# Designing a minibinder for a Dictyoglomus transcriptional regulatory protein

How does a small helical protein cover a surface that is partly oily and partly polar? This site on a transcriptional regulatory protein from Dictyoglomus sets leucine, valine and phenylalanine beside glutamates, asparagines and exposed backbone. Burying the oily groups is favorable, but any polar group stripped of water needs a new partner.

Target sequence: MKKILIVEDEQNVRGLIKETLEFLNKYEIHEAGTGKEALEKIKELNPDLVILDIMLPDIDGYTICEQIKEDPSLNSLVLILTARSSDLDKRVGYSMGADDYMTKPFGLADLITRVENLLGE

Starting minibinder, 64 residues: SKREEVERLFRELLEQGKDLDIALNEYMAVEDKGSPEYEEAEKVLLEQRAKNREHRAKLKKALQ

Predicted starting complex, target first:
């Protein structure tokens, strides 16, 4: 069963994303509310996908994405989720190795589609 | 028929999902987390989550 780590500091947003993906009954869902917790869980779990909100309280999410992609022991795909929608922000996300990029506002159905496309569902 | 009921429930789930998306995005857009606007947006989001769970449960039961 594929492992997904949701990295989002807002509990209501994180909980809704978790519950939406759990309804699919295909994935092992894990959560992190901070960048520090995320890095610990990424190393522990080596998740197949990290859904990563850039706006975290402690660590820049682009830094987390870069660390994932530079670590040869990790195989995680990264879907960036952010309010930052400029062409520059998107190019920075992809230059740090993000595999997909979704801006707020977003639809939960679009999130599901992107997750399924990334994980080969 | 059962097929017609499943199709109706699926359409209702998709339609309610649009309301859930709106509630989620309005909640995320509120900057002042101490404001009455934030509290109201949170309340609406939690209401829409509950409705969404209800619609999903109905569809799951009809698929059995």
């Amino acid at each position: 069963m594929k492992k997904i780590l949701i990295v989002e500091d807002e509990q209501n947003v994180r909980g809704l994303i978790k519950e939406t993906l759990e309804f699919l009954n295909k994935y092992e869902i894990h959560e992190a509310g901070t960048g520090k917790e995320a890095l610990e869980k990424i190393k522990e779990l080596n998740p197949d996908l990290v859904i990563l909100d850039i706006m975290l309280p402690d660590i820049d999410g682009y830094t987390i994405c870069e660390q994932i992609k530079e670590d040869p022991s990790l195989n995680s795909l990264v879907l960036i989720l952010t309010a930052r929608s400029s062409d520059l922000d998107k190019r920075v996300g992809y230059s740090m190795g993000a595999d997909d990029y979704m801006t707020k506002p977003f639809g939960l159905a679009d999130l599901i589609t992107r997750v399924e496309n990334l994980l080969g569902e | 028929s059962k097929r017609e009921e499943v199709e109706r429930l699926f359409r209702e789930l998709l339609e309610q999902g649009k309301d859930l998306d709106i509630a989620l995005n309005e909640y995320m857009a509120v900057e002042d987390k101490g404001s009455p606007e934030y509290e109201e947006a949170e309340k609406v989001l939690l209401e829409q989550r509950a409705k969404n769970r209800e619609h999903r449960a109905k569809l799951k039961k009809a698929l059995q």

All structures and binding effects here are computed predictions, and experiments might tell a different story.

In the starting model, the binder's second helix lays L20, L24 and M28 across a patch formed by target V13, L16, F106 and L108. Its third helix reaches target N12, E19 and F23. Each round mutates the best design so far, called the reference, and is judged against it.

## Round 1: K33N

Problem: Suppose the reference acquires K33N. Which way does binding move?

Solution: Downward, the prediction says. Binder K33 lies in a loop and only grazes target E10. Asparagine is shorter and neutral, so it may forfeit an attraction to that carboxylate, but the mutant has no reliable pose in which to check. We keep K33.

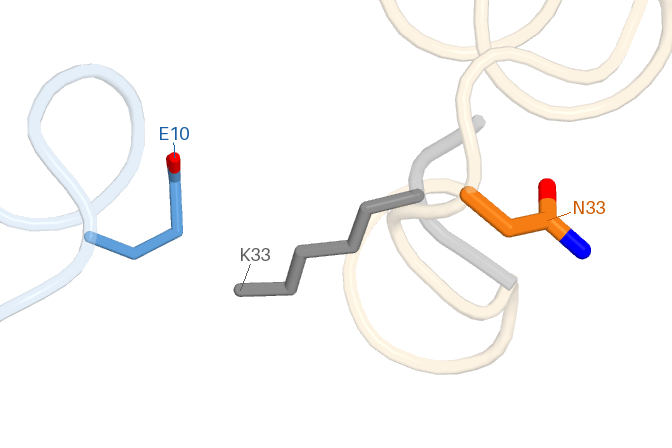
Binder K33N near target E10, with the old side chain gray, the new one orange and target residues blue. Dashes in these pictures mark polar contacts in a single prediction; a bond that most other predictions lack is treated as absent in the text.

## Round 2: E42S+R56A

Problem: Determine whether binding rises after E42S+R56A.

Solution: No, predicted binding falls, and the reference stands. On the binder's third helix, E42 hydrogen-bonds to target N12 and R56 rests against target F23. Serine and alanine may be too short to do either job. The mutant's placement is uncertain, and we cannot divide the blame.

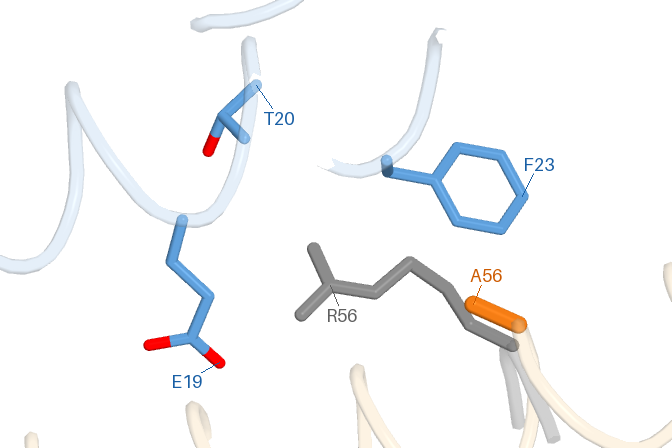
Binder R56A with target E19, T20 and F23.

## Round 3: D21E+R53S

Problem: May I ask whether D21E+R53S is bad news for binding?

Solution: Yes, the predicted loss is large, and neither mutation stays. Binder D21, on the second helix, touches target G107 and hydrogen-bonds to the backbone of target L108. Binder R53, on the third, forms a salt bridge with target E19. No dependable pose emerges, but glutamate could overshoot the backbone, and serine cannot supply the bridge's charge. Either might be responsible.

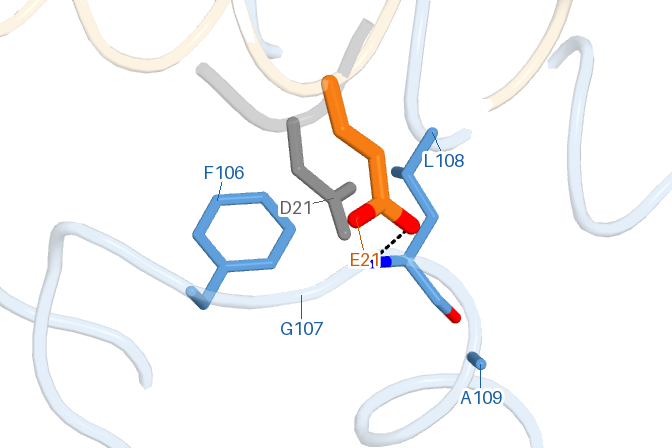
Binder D21E with target F106, G107, L108 and A109.

## Round 4: D21E+L24I

Problem: True or false: compared with the reference, D21E+L24I changes binding very little.

Solution: False; modelled binding deteriorates sharply, so we discard both. Binder L24 sits amid target V13, L16, F106 and L108. Isoleucine branches closer to the backbone and may fit poorly there, although the new contacts are unresolved. D21E now appears in two large losses, which makes it a suspect without isolating it.

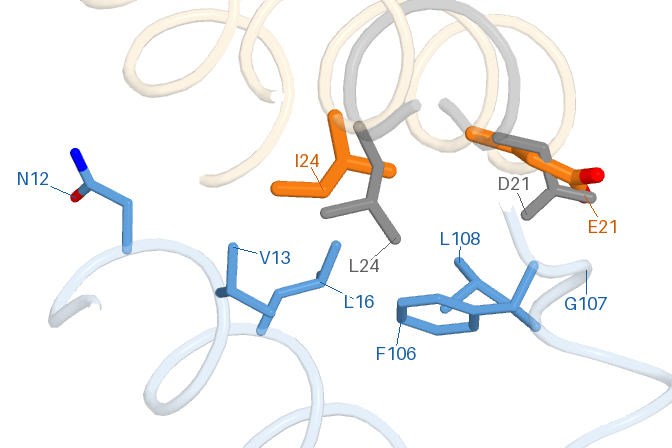
Binder D21E+L24I with target N12, V13, L16, F106, G107 and L108.

## Round 5: L20N

Problem: If the reference takes on L20N, where does binding go?

Solution: Far downward, by the calculation. Binder L20, on the second helix, nestles against target L16 and L108. The mutant cannot be placed with confidence, but a polar amide presumably gives up water for little return between two leucines. L20 stays.

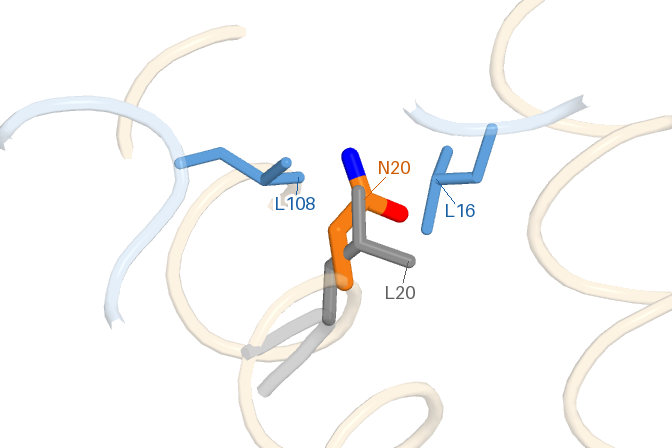
Binder L20N with target L16 and L108.

## Round 6: D21W

Problem: Work out whether binding rises after D21W.

Solution: No, it is predicted to fall steeply, and we retain D21. The binder's small aspartate can accept a hydrogen bond from the backbone of target L108. Tryptophan's side chain cannot, and it probably crowds target G107 too. With no trustworthy mutant pose, this remains inference.

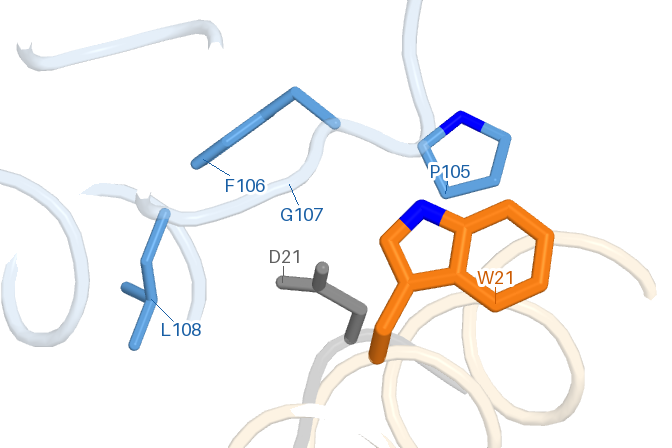
Binder D21W with target P105, F106, G107 and L108.

## Round 7: M28Y

Problem: Would you say that M28Y is bad news for binding?

Solution: Yes, very bad news in the prediction, so the reference is unchanged. Binder M28, on the second helix, lies against target V13, K104 and F106. Methionine can bend to fit, whereas tyrosine's rigid ring may need more room than this spot offers. Where the ring would settle is unclear.

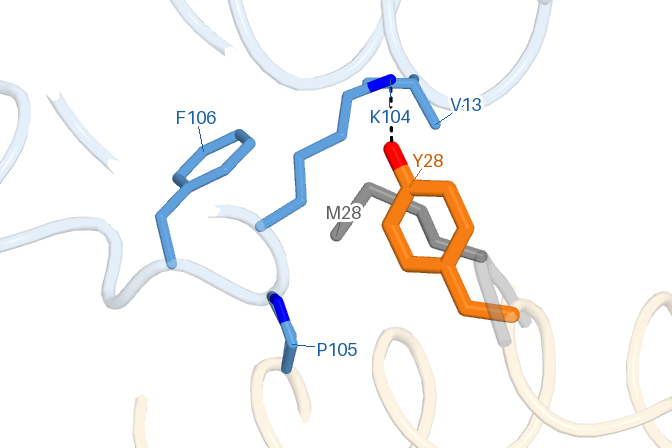
Binder M28Y with target V13, K104, P105 and F106.

## Round 8: R56K

Problem: True or false: R56K leaves binding much as it is in the reference.

Solution: False; predicted binding improves, and R56K enters the reference. Lysine preserves the contact with target F23, and binder K60, one helical turn along, now meets that ring as well. Perhaps the slimmer side chain lets both share it while keeping a positive charge near target E19.

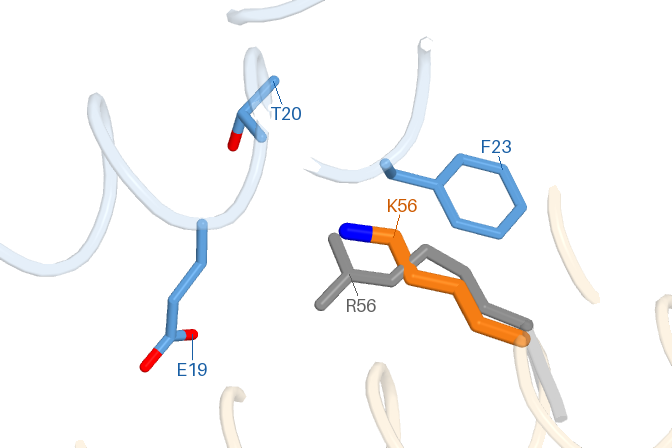
Binder R56K with target E19, T20 and F23.

## Round 9: M28I+K58E

Problem: Imagine adding M28I+K58E to the reference. In which direction does binding move?

Solution: Upward, according to the model, and both mutations carry forward. Binder I28 keeps methionine's contacts with target V13 and K104 but loses F106. Binder position 58, on the third helix, has no lasting target contact before or after. A compact hydrophobe may suit position 28, or the charge reversal may help indirectly; this pair cannot tell us which.

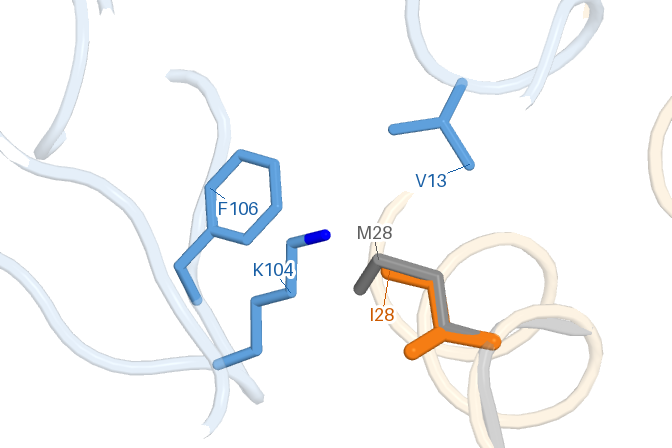
Binder M28I with target V13, K104 and F106.

## Round 10: L45F

Problem: Decide whether binding rises after L45F.

Solution: No, computed binding falls, so L45 remains. This leucine on the binder's third helix only brushes target N12 and L16. Phenylalanine engages both, and binder R49 gains contact with target G15. However, the reference by now has a salt bridge from binder K33 to target E10, and that disappears. The ring may shift the binder at a cost exceeding the gain.

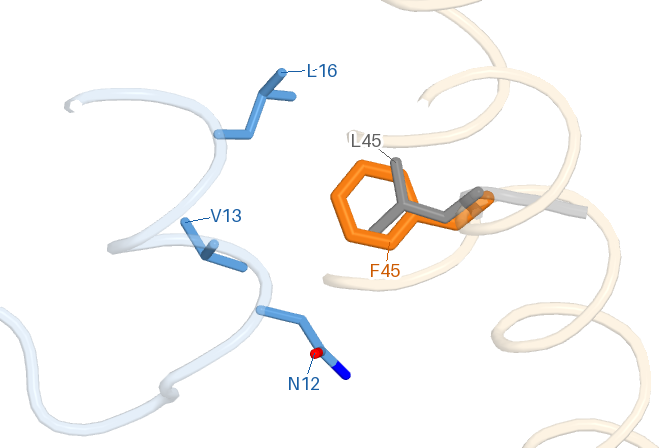
Binder L45F with target N12, V13 and L16.

## Round 11: L20F

Problem: Tell me, if you would, whether L20F is bad news for binding.

Solution: Yes, a large loss is predicted, and the mutation is dropped. Phenylalanine preserves the oily character of binder L20, yet yields no convincing arrangement on the target. The space beside target L16 and L108 seems to select for shape as well as hydrophobicity.

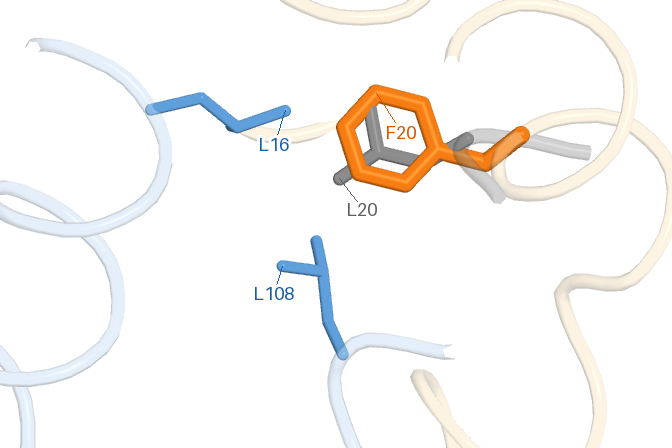
Binder L20F with target L16 and L108.

## Round 12: L20M

Problem: True or false: relative to the reference, L20M makes little difference to binding.

Solution: False; binding is expected to deteriorate greatly. Methionine still touches target L16 and L108. New contacts even appear: binder L13 meets target F23, binder R49 meets target G15, and binder K56 hydrogen-bonds to the backbone of target E19. These contacts do not explain the loss. Leucine's branched shape may simply fit better than any of the three replacements, and we keep it.

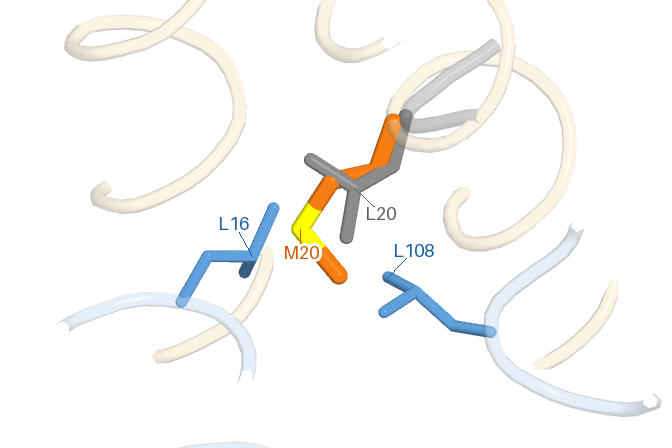
Binder L20M with target L16 and L108.

## Round 13: E7N

Problem: Were the reference to acquire E7N, which way would binding move?

Solution: Upward in the prediction, making this the new reference. Binder position 7, on the first helix, holds no consistent target contact as either residue, and the salt bridge from binder K33 to target E10 is lost. The contacts leave the gain unexplained. One possibility is that removing a negative charge eases repulsion from the target's glutamates.

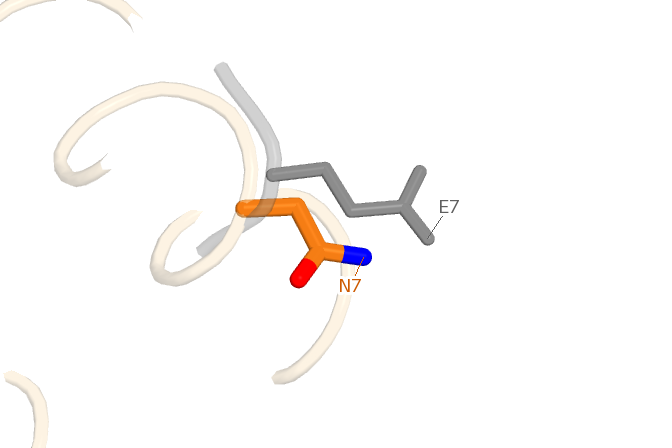
Binder E7N, with no target residue close enough to draw.

## Round 14: G17N

Problem: Determine whether G17N raises binding.

Solution: No, predicted binding drops a long way, and G17 stays. Neither residue in this binder loop makes sustained contact with the target, so the interface offers no explanation. Glycine adopts backbone angles that are costly for most residues, and the turn between the first two helices may depend on that freedom.

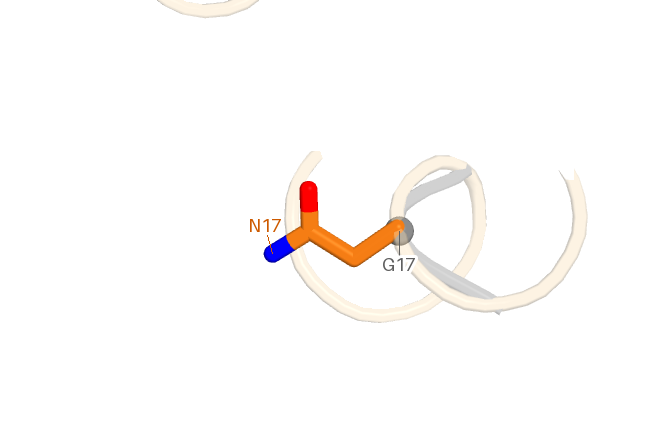
Binder G17N, with no target residue near enough to show.

## Round 15: K60L

Problem: May I ask whether K60L spells bad news for binding?

Solution: No, the prediction is good news, and K60L joins the reference. Like lysine, leucine on the binder's third helix touches target F23, but it plausibly covers the ring without the cost of burying a charge. The first helix also gains contacts: binder V6 meets target F23, while binder R3 hydrogen-bonds to that residue's backbone and touches target N25.

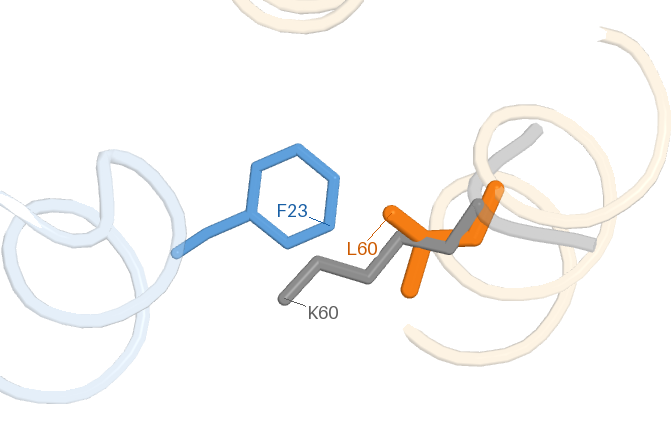
Binder K60L with target F23.

## Round 16: N7E

Problem: True or false: compared with the reference, N7E hardly changes binding.

Solution: False; modelled binding deteriorates severely, so we keep N7. In the current reference, binder N7 lies against target L24 and hydrogen-bonds to its backbone. Glutamate holds neither contact. Binder R3 also loses target N25, and binder L14 loses target A109. Asparagine can donate a hydrogen bond where a carboxylate cannot, which may help seat the first helix.

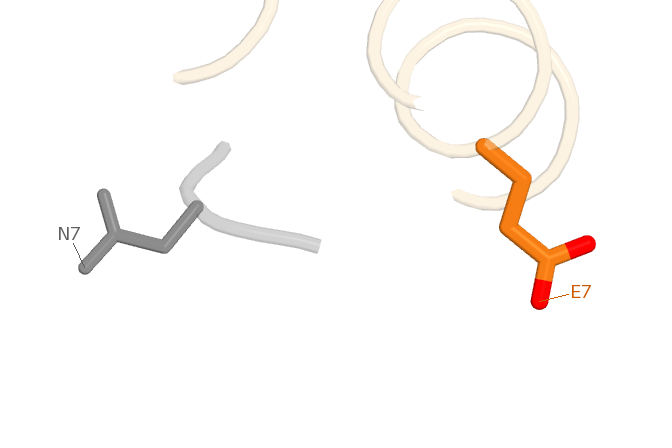
Binder N7E, with the old binder laid onto the new pose and no target residue close enough to draw.

## What this target wants from a binder

The best design overall comes from round 15 and carries E7N+M28I+R56K+K58E+K60L. It is predicted to bind far better than the start, and its interface is modelled with confidence.

Final sequence: SKREEVNRLFRELLEQGKDLDIALNEYIAVEDKGSPEYEEAEKVLLEQRAKNREHKAELLKALQ

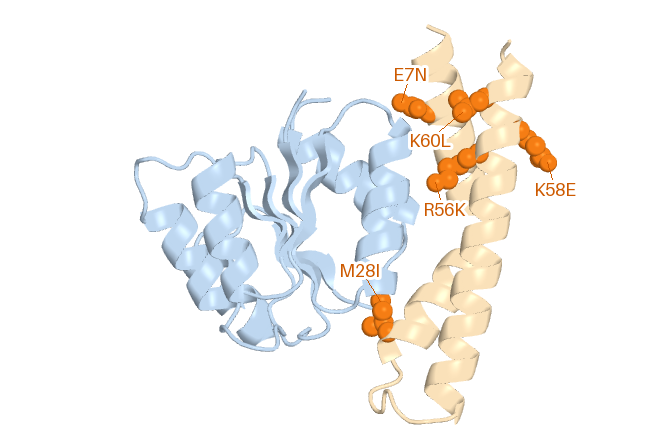
The whole final complex, with the target pale blue, the binder pale orange and side chains that differ from the start as orange spheres.

The predictions favor a closely fitted aliphatic core: binder L20 and L24 against target L16 and L108, with binder I28 beside target V13. The evidence for leucine is strongest at position 20, since the mutation at 24 and the isoleucine at 28 are tested only in pairs. Alongside, short polar side chains, binder D21 and N25, hydrogen-bond to the target backbone at L108 and F106.

Around target F23, the predictions favor lysine at binder position 56 and leucine at 60, with neutral asparagine at 7 reaching the neighboring target backbone. Polar partners complete the modelled rim. Binder R49 and R53 pair with target E19, binder R11 with target E116, and binder Y27, K33, Y38 and E42 serve target E10 and N12, though most of these are never tested alone.

The predictions disfavor aromatic replacements at binder positions 20, 21, 28 and 45, asparagine or methionine at 20, glutamate at 7, and asparagine in place of G17 or K33. Extra contacts alone are a poor guide, as L45F and L20M both add them while predicted binding falls.